# A nanobody against a bacterial PIN domain-containing protein

The target was a bacterial PIN domain-containing protein: MIAADTSAWVDYSKGVESSCSKHLEAAIFDGSLTMPAPVLFEILSAPGLTKEAEKSILELPRLEITTGFWDRAGRLRRAILKIGLKARSMDCLIAQNCIDHGIGLIASDRDFRHYLKFGLKIV

The starting nanobody, numbered sequentially along its chain, was: DVQLVESGGGSVQAGGSLRLSCAASGRTSDIYDMAWFRQAPGKEREFVVAIRWSSGSASYADSVKGRFTISVDNAKDTVYLQMNSLKPEDTAVYYCAAADEIPVSRKDIKYWGLGTQVTVSS

Predicted complex (target, then binder):
């Protein structure tokens, strides 16, 4: 199973051809895709989301929030901020959700590299 | 509706090559993506490759990267799958598939051909 960051979904939906959008397409077609809860939140927030796309997205397997997730995510963000690196709240939630499940993340944003030493796998 | 007809299957020895074709007909202007899947006896249908109809950009399963190449001929409404360095593990029925909207899950792949048999003997 594999997950994708919101920017990969945005690129894919706009027809932007990148290594991330191609990896996402392959994961959709082979049925290995799972949805992080924070990514689902961002996708459902899009004003242009069609009813058909929403139905299909809601049917994807999800990375469930586990006991202690919020504490771990908050501490993760603090650790990165303390060393002077960027750590957007949503990126931290996505990273922690994937770390908790041992799931690799399709992402092009270099800020996700800050999470590698905390167990995030970037594909 | 879109209809898909595969051709080019057959028997070949390991290391050999085959070229599959999938001819699309009907409302082909609605096609967004096309794909090849395969199913070996007793196994689940598995993804092989997908191609964006308009751009020709392709995404491959890891098991076929470097050996298989997909292309599209929009003028003929046909996709091709060039299969090189074939292995006995490639033995399967190969299905052409299409989506008429951007797929966000496997269920969004609406159109399927009847399949063409590929047999690779060692």
């Amino acid at each position: 199973m594999i997950a994708a960051d919101t920017s990969a979904w945005v690129d894919y939906s706009k027809g932007v051809e990148s290594s991330c959008s191609k990896h996402l397409e392959a994961a959709i077609f082979d049925g290995s895709l799972t949805m992080p809860a924070p990514v689902l939140f961002e996708i459902l927030s899009a004003p242009g989301l069609t009813k058909e796309a929403e139905k299909s997205i809601l049917e994807l397997p999800r990375l469930e929030i586990t006991t202690g997730f919020w504490d771990r995510a908050g501490r993760l963000r603090r650790a990165i901020l303390k060393i002077g690196l960027k750590a957007r709240s949503m990126d931290c939630l996505i990273a922690q959700n994937c770390i908790d499940h041992g799931i690799g993340l399709i992402a092009s944003d270099r800020d996700f590299r800050h999470y590698l030493k905390f167990g995030l796998k970037i594909v | 509706d879109v209809q898909l007809v595969e051709s080019g299957g057959g028997s070949v020895q390991a290391g050999g090559s085959l070229r599959l074709s999938c001819a699309a007909s009907g409302r082909t202007s609605d096609i967004y993506d096309m794909a090849w899947f395969r199913q070996a006896p007793g196994k689940e249908r598995e993804f092989v490759v997908a191609i964006r109809w308009s751009s020709g950009s392709a995404s491959y399963a890891d098991s076929v990267k470097g050996r298989f190449t997909i292309s599209v001929d929009n003028a003929k409404d046909t996709v091709y799958l060039q299969m090189n360095s074939l292995k006995p593990e490639d033995t399967a029925v190969y299905y052409c598939a299409a989506a008429d909207e951007i797929p966000v899950s496997r269920k969004d792949i609406k159109y399927w051909g009847l399949g063409t048999q590929v047999t690779v003997s060692s």

All structures and binding outcomes here were computed, and none was measured in an assay.

## The CDR3 loop and CDR1

With V104T, predicted affinity for the target fell. In the binder's CDR3, V104 had rested against target W9, S56 and I57, and the mutant could not be placed reliably. Threonine is nearly valine's shape, so the likely cost was a hydroxyl in a largely hydrophobic patch. Valine stayed.

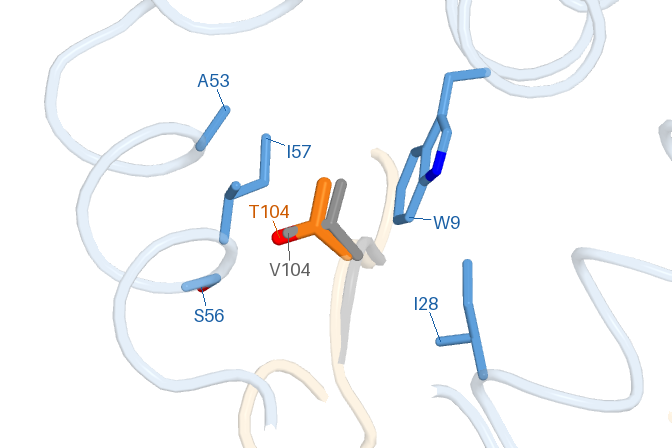
V104T beside target W9, I28, A53, S56 and I57, with the old side chain gray, the new one orange and target residues blue. The close-ups each come from a single predicted structure, whose polar contacts are dashed; the description keeps to bonds found in a majority of the models.

Relative to the starting design, Y32E was predicted to bind far worse. Binder Y32, in CDR1, had made no persistent target contact, so lost contacts did not explain why the mutant lacked a dependable pose. Extra negative charge beside binder D33, already close to target E25, may have been responsible. The substitution was dropped.

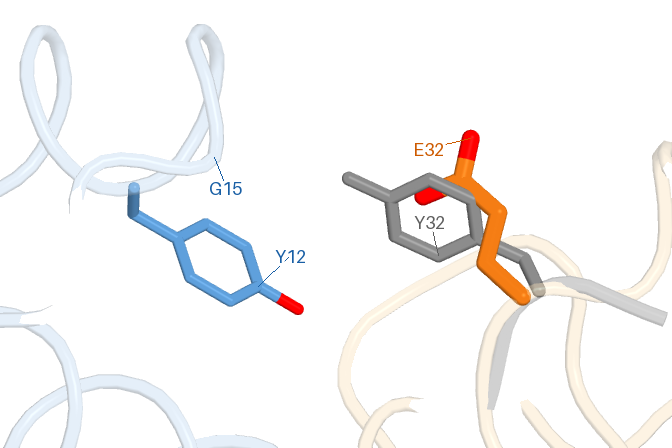
Y32E superposed on the earlier pose, with target Y12 and G15.

I109Y severely impaired modelled binding and was discarded. The CDR3 isoleucine had been among the binder side chains surrounding target F29. No convincing complex emerged with tyrosine, perhaps because its larger ring did not fit that cluster.

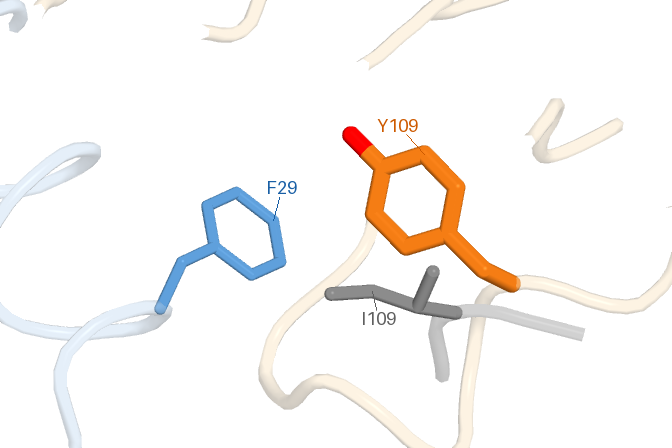
I109Y beside target F29.

In this binder, I102E sharply reduced predicted binding. I102 of CDR3 had lain against target Y12 and S13, whereas the mutant's placement was uncertain. Glutamate presumably offered less nonpolar surface and was costly to strip of water. Isoleucine was retained.

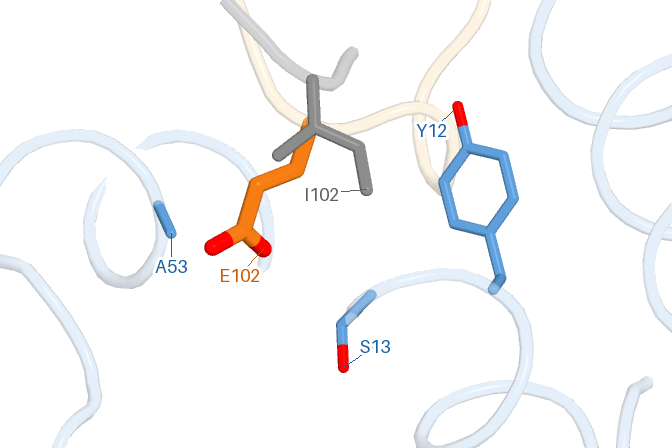
I102E superposed on the earlier pose, with target Y12, S13 and A53.

The mutant carrying A35L and P103A showed much poorer computed binding and was set aside. Binder A35 in CDR1 and P103 in CDR3 had both touched target F29, and the proline's backbone had hydrogen-bonded to target Y12. The mutant had no well-defined pose. Leucine may have crowded F29, or alanine loosened the loop, but the pair did not separate these effects.

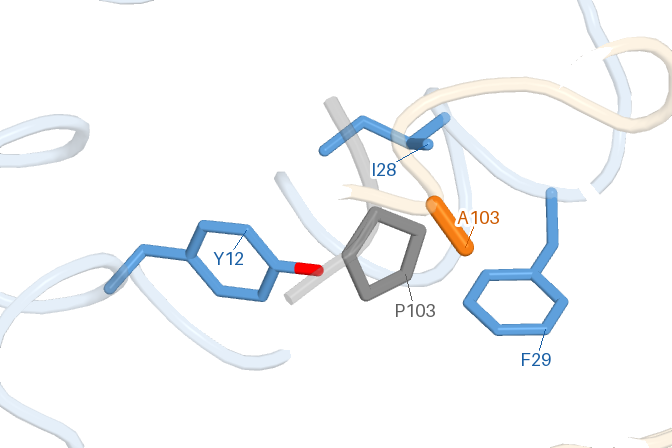
P103A superposed on the earlier pose, with target Y12, I28 and F29.

## CDR2 and the flanks of CDR3

Following S59D, the target was expected to be bound far more weakly than by the starting design. In CDR2, S59 had hydrogen-bonded to target E25 and the backbone of target K22. Aspartate replaced a hydrogen-bond donor with a negative charge, probably repelling E25, and no trustworthy pose remained. Serine stayed.

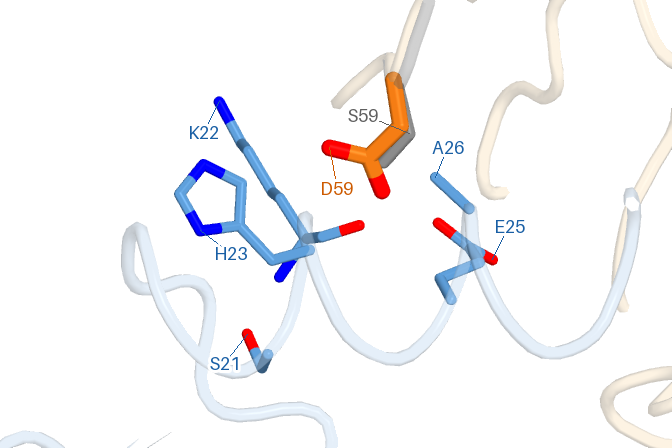
S59D superposed on the earlier pose, with target S21, K22, H23, E25 and A26.

With A99T and D100T together, predicted affinity rose. Neither CDR3 position held a steady target contact before or after, so the contacts offered no explanation. The threonines may have favored a suitable loop shape, or losing a negative charge may have helped near an acidic surface. Neither could be credited alone, and both were carried forward.

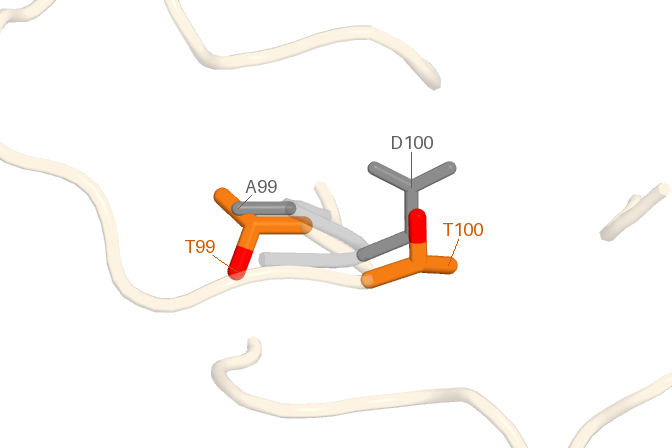
A99T and D100T, with no target residue near enough to be drawn.

Relative to the best design so far, the S55N and S57H mutant was predicted to bind worse. In CDR2, S55 had hydrogen-bonded to target E25's neighboring loop at E17, and S57 had leaned on that same glutamate. N55 lost its contact, while H57 kept the packing and made its own hydrogen bond to E17. Binder T99 also reached target F29. These contacts did not obviously account for the decline, and both serines were kept.

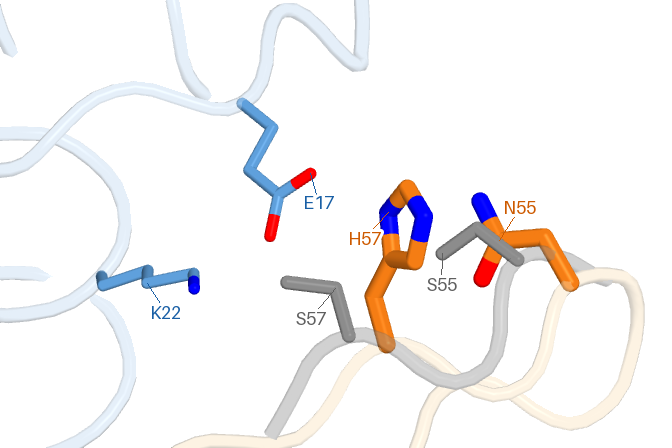
S55N and S57H with target E17 and K22.

K107R left modelled binding about where it was. In CDR3, K107 had originally formed a salt bridge with target E59, but it only grazed that residue in the best design so far. Arginine made no lasting contact, suggesting that this pairing contributed little by then. Lysine remained.

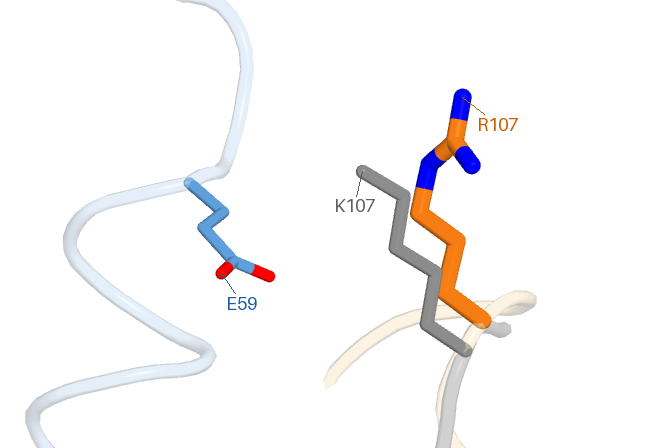
K107R with target E59.

## Around target K22 to G31

In this binder, D33H boosted predicted binding and was adopted. D33 of CDR1 had touched target F29 while holding its negative charge near target E25. Histidine preserved the F29 contact and both packed against and hydrogen-bonded to E25, while binder P103 gained contact with target I28. The benefit plausibly came from turning a repulsion into a hydrogen bond.

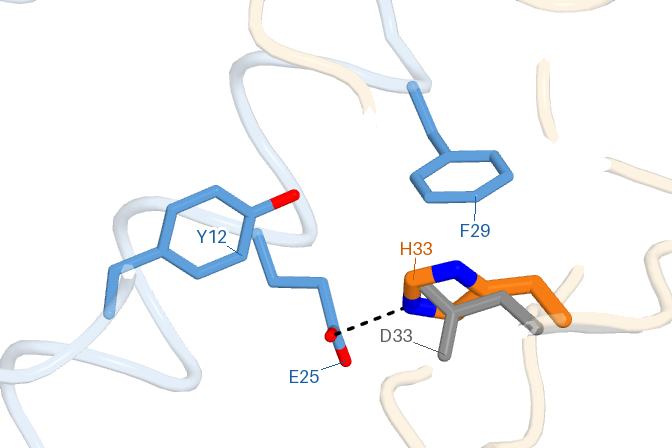
D33H with target Y12, E25 and F29.

The R106I mutant showed poorer computed binding and was not kept. R106 of CDR3 had made a main-chain hydrogen bond with the backbone of target I28, bonded to the backbone of target D30 and lain against G31. Isoleucine merely brushed target I28 and F29, and binder S105 lost touch with target L60. A branched, nonpolar side chain probably could not hold this stretch of loop against the target's exposed backbone.

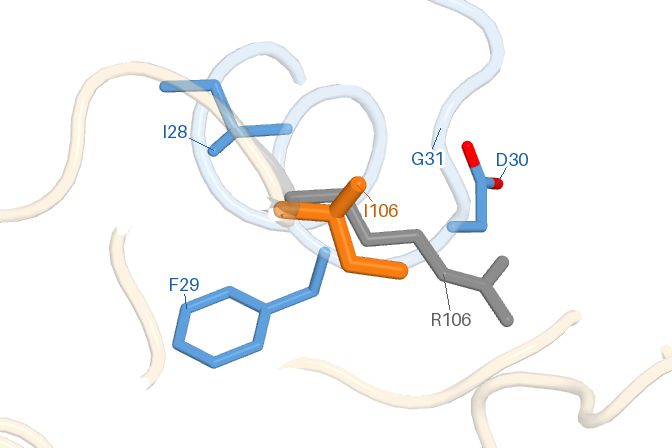
R106I with target I28, F29, D30 and G31.

Following A58G, the target was expected to be bound about as well as by the best design so far. The CDR2 alanine had scarcely reached target K22, whereas glycine hydrogen-bonded to it through its backbone. Binder S57 also bonded to K22 and binder R52 settled against target E25, but binder S105 left target L60. That loss, or glycine's flexibility, may have offset the gains. Alanine stayed.

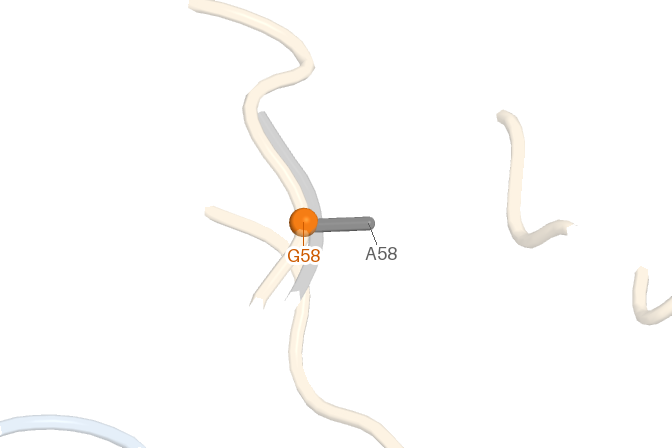
A58G, with no target residue near enough to be drawn.

## The CDR loops across the helical face

With Y32H, predicted affinity increased, and the substitution was carried forward. The CDR1 tyrosine had by then just skimmed target G15, and histidine made no stable contact. Elsewhere, binder R52 gained a hydrogen bond to the backbone of target Y12, and binder S59 packed against target E25. Binder H33 lost its packing on E25, and binder S55 its bond to target E17. The effect was presumably indirect: a smaller, largely neutral ring may have let the loops settle, without the negative charge that glutamate had brought here.

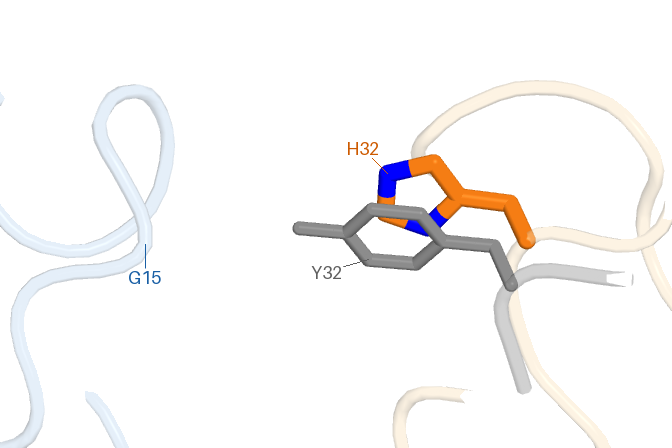
Y32H with target G15.

Relative to the best design so far, S59Y with D108E was predicted to bind far worse. In CDR3, E108 kept the aspartate's hydrogen bond to target S56 and added packing there. In CDR2, Y59 gave up serine's bonds and packing with target K22 and E25 and lay on target A26, which framework F47 no longer touched. Binder R52 and A58 lost their bonds to target Y12 and K22, respectively. Tyrosine's bulk looked the likelier cause, though it was not tested alone. Both substitutions were dropped.

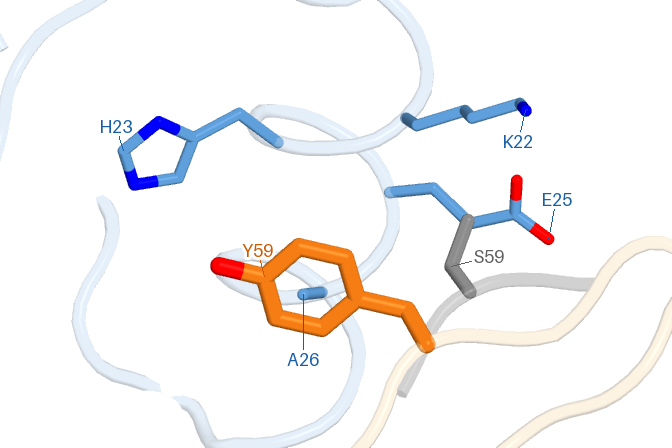
S59Y with target K22, H23, E25 and A26.

A35L with I102K greatly impaired modelled binding, and neither was kept. In CDR1, L35 still touched target F29. In CDR3, K102 stayed against target Y12 and hydrogen-bonded to the backbones of Y12 and S13, but lost isoleucine's packing on S13. Binder H33 regained its packing on target E25, and binder S55 its bond to E17, while binder R52, A58 and S105 lost their respective contacts with target Y12, K22 and L60. Extra bulk at 35 or charge at 102 would each fit the earlier mutants, so the blame could not be assigned.

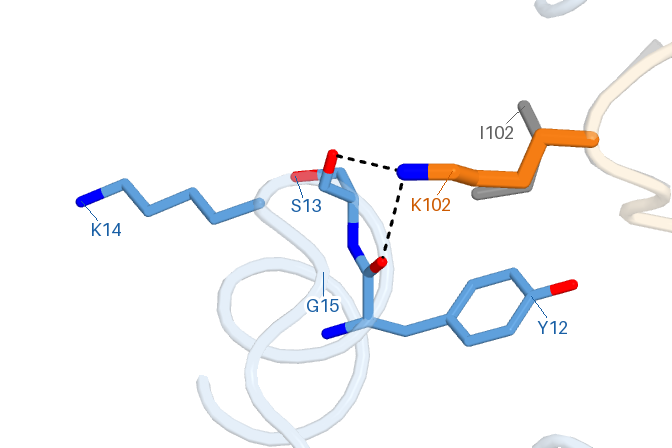
I102K with target Y12, S13, K14 and G15.

## The whole interface

The best design overall carried Y32H, D33H, A99T and D100T. It was predicted to bind far better than the start, with a confidently modelled interface.

Its sequence was: DVQLVESGGGSVQAGGSLRLSCAASGRTSDIHHMAWFRQAPGKEREFVVAIRWSSGSASYADSVKGRFTISVDNAKDTVYLQMNSLKPEDTAVYYCAATTEIPVSRKDIKYWGLGTQVTVSS

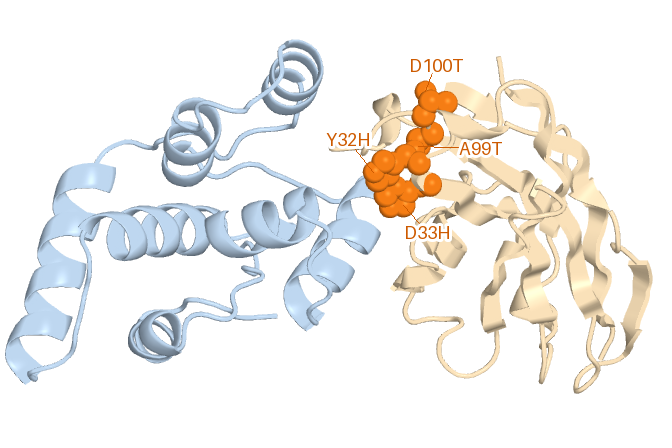
The final complex, with the target pale blue, the binder pale orange and side chains that differ from the start as orange spheres.

The predictions favor a close-fitting hydrophobic pocket around target F29, built from binder A35, F37, F47, A50, P103 and I109. Beside it, they favor aliphatic side chains at binder 102 and 104, with isoleucine against target Y12 and S13 and valine against target W9, S56 and I57.

Around target E25, they favor hydrogen-bond donors and complementary charge: histidine at binder 33, a small serine at 59 and the salt bridge from R52. At the edges, binder R106 holds the target backbone at I28 and D30, and binder D108 bonds to target S56. Histidine at 32 and the threonine pair at 99 and 100 are also preferred, despite making no steady contact.

The predictions argue against acids at binder 32, 33 and 59, charge at 102, a hydroxyl at 104, isoleucine at 106 and tyrosine at 109. Added bulk at 35 or 59 also looks unfavorable, though it was only tried alongside other substitutions.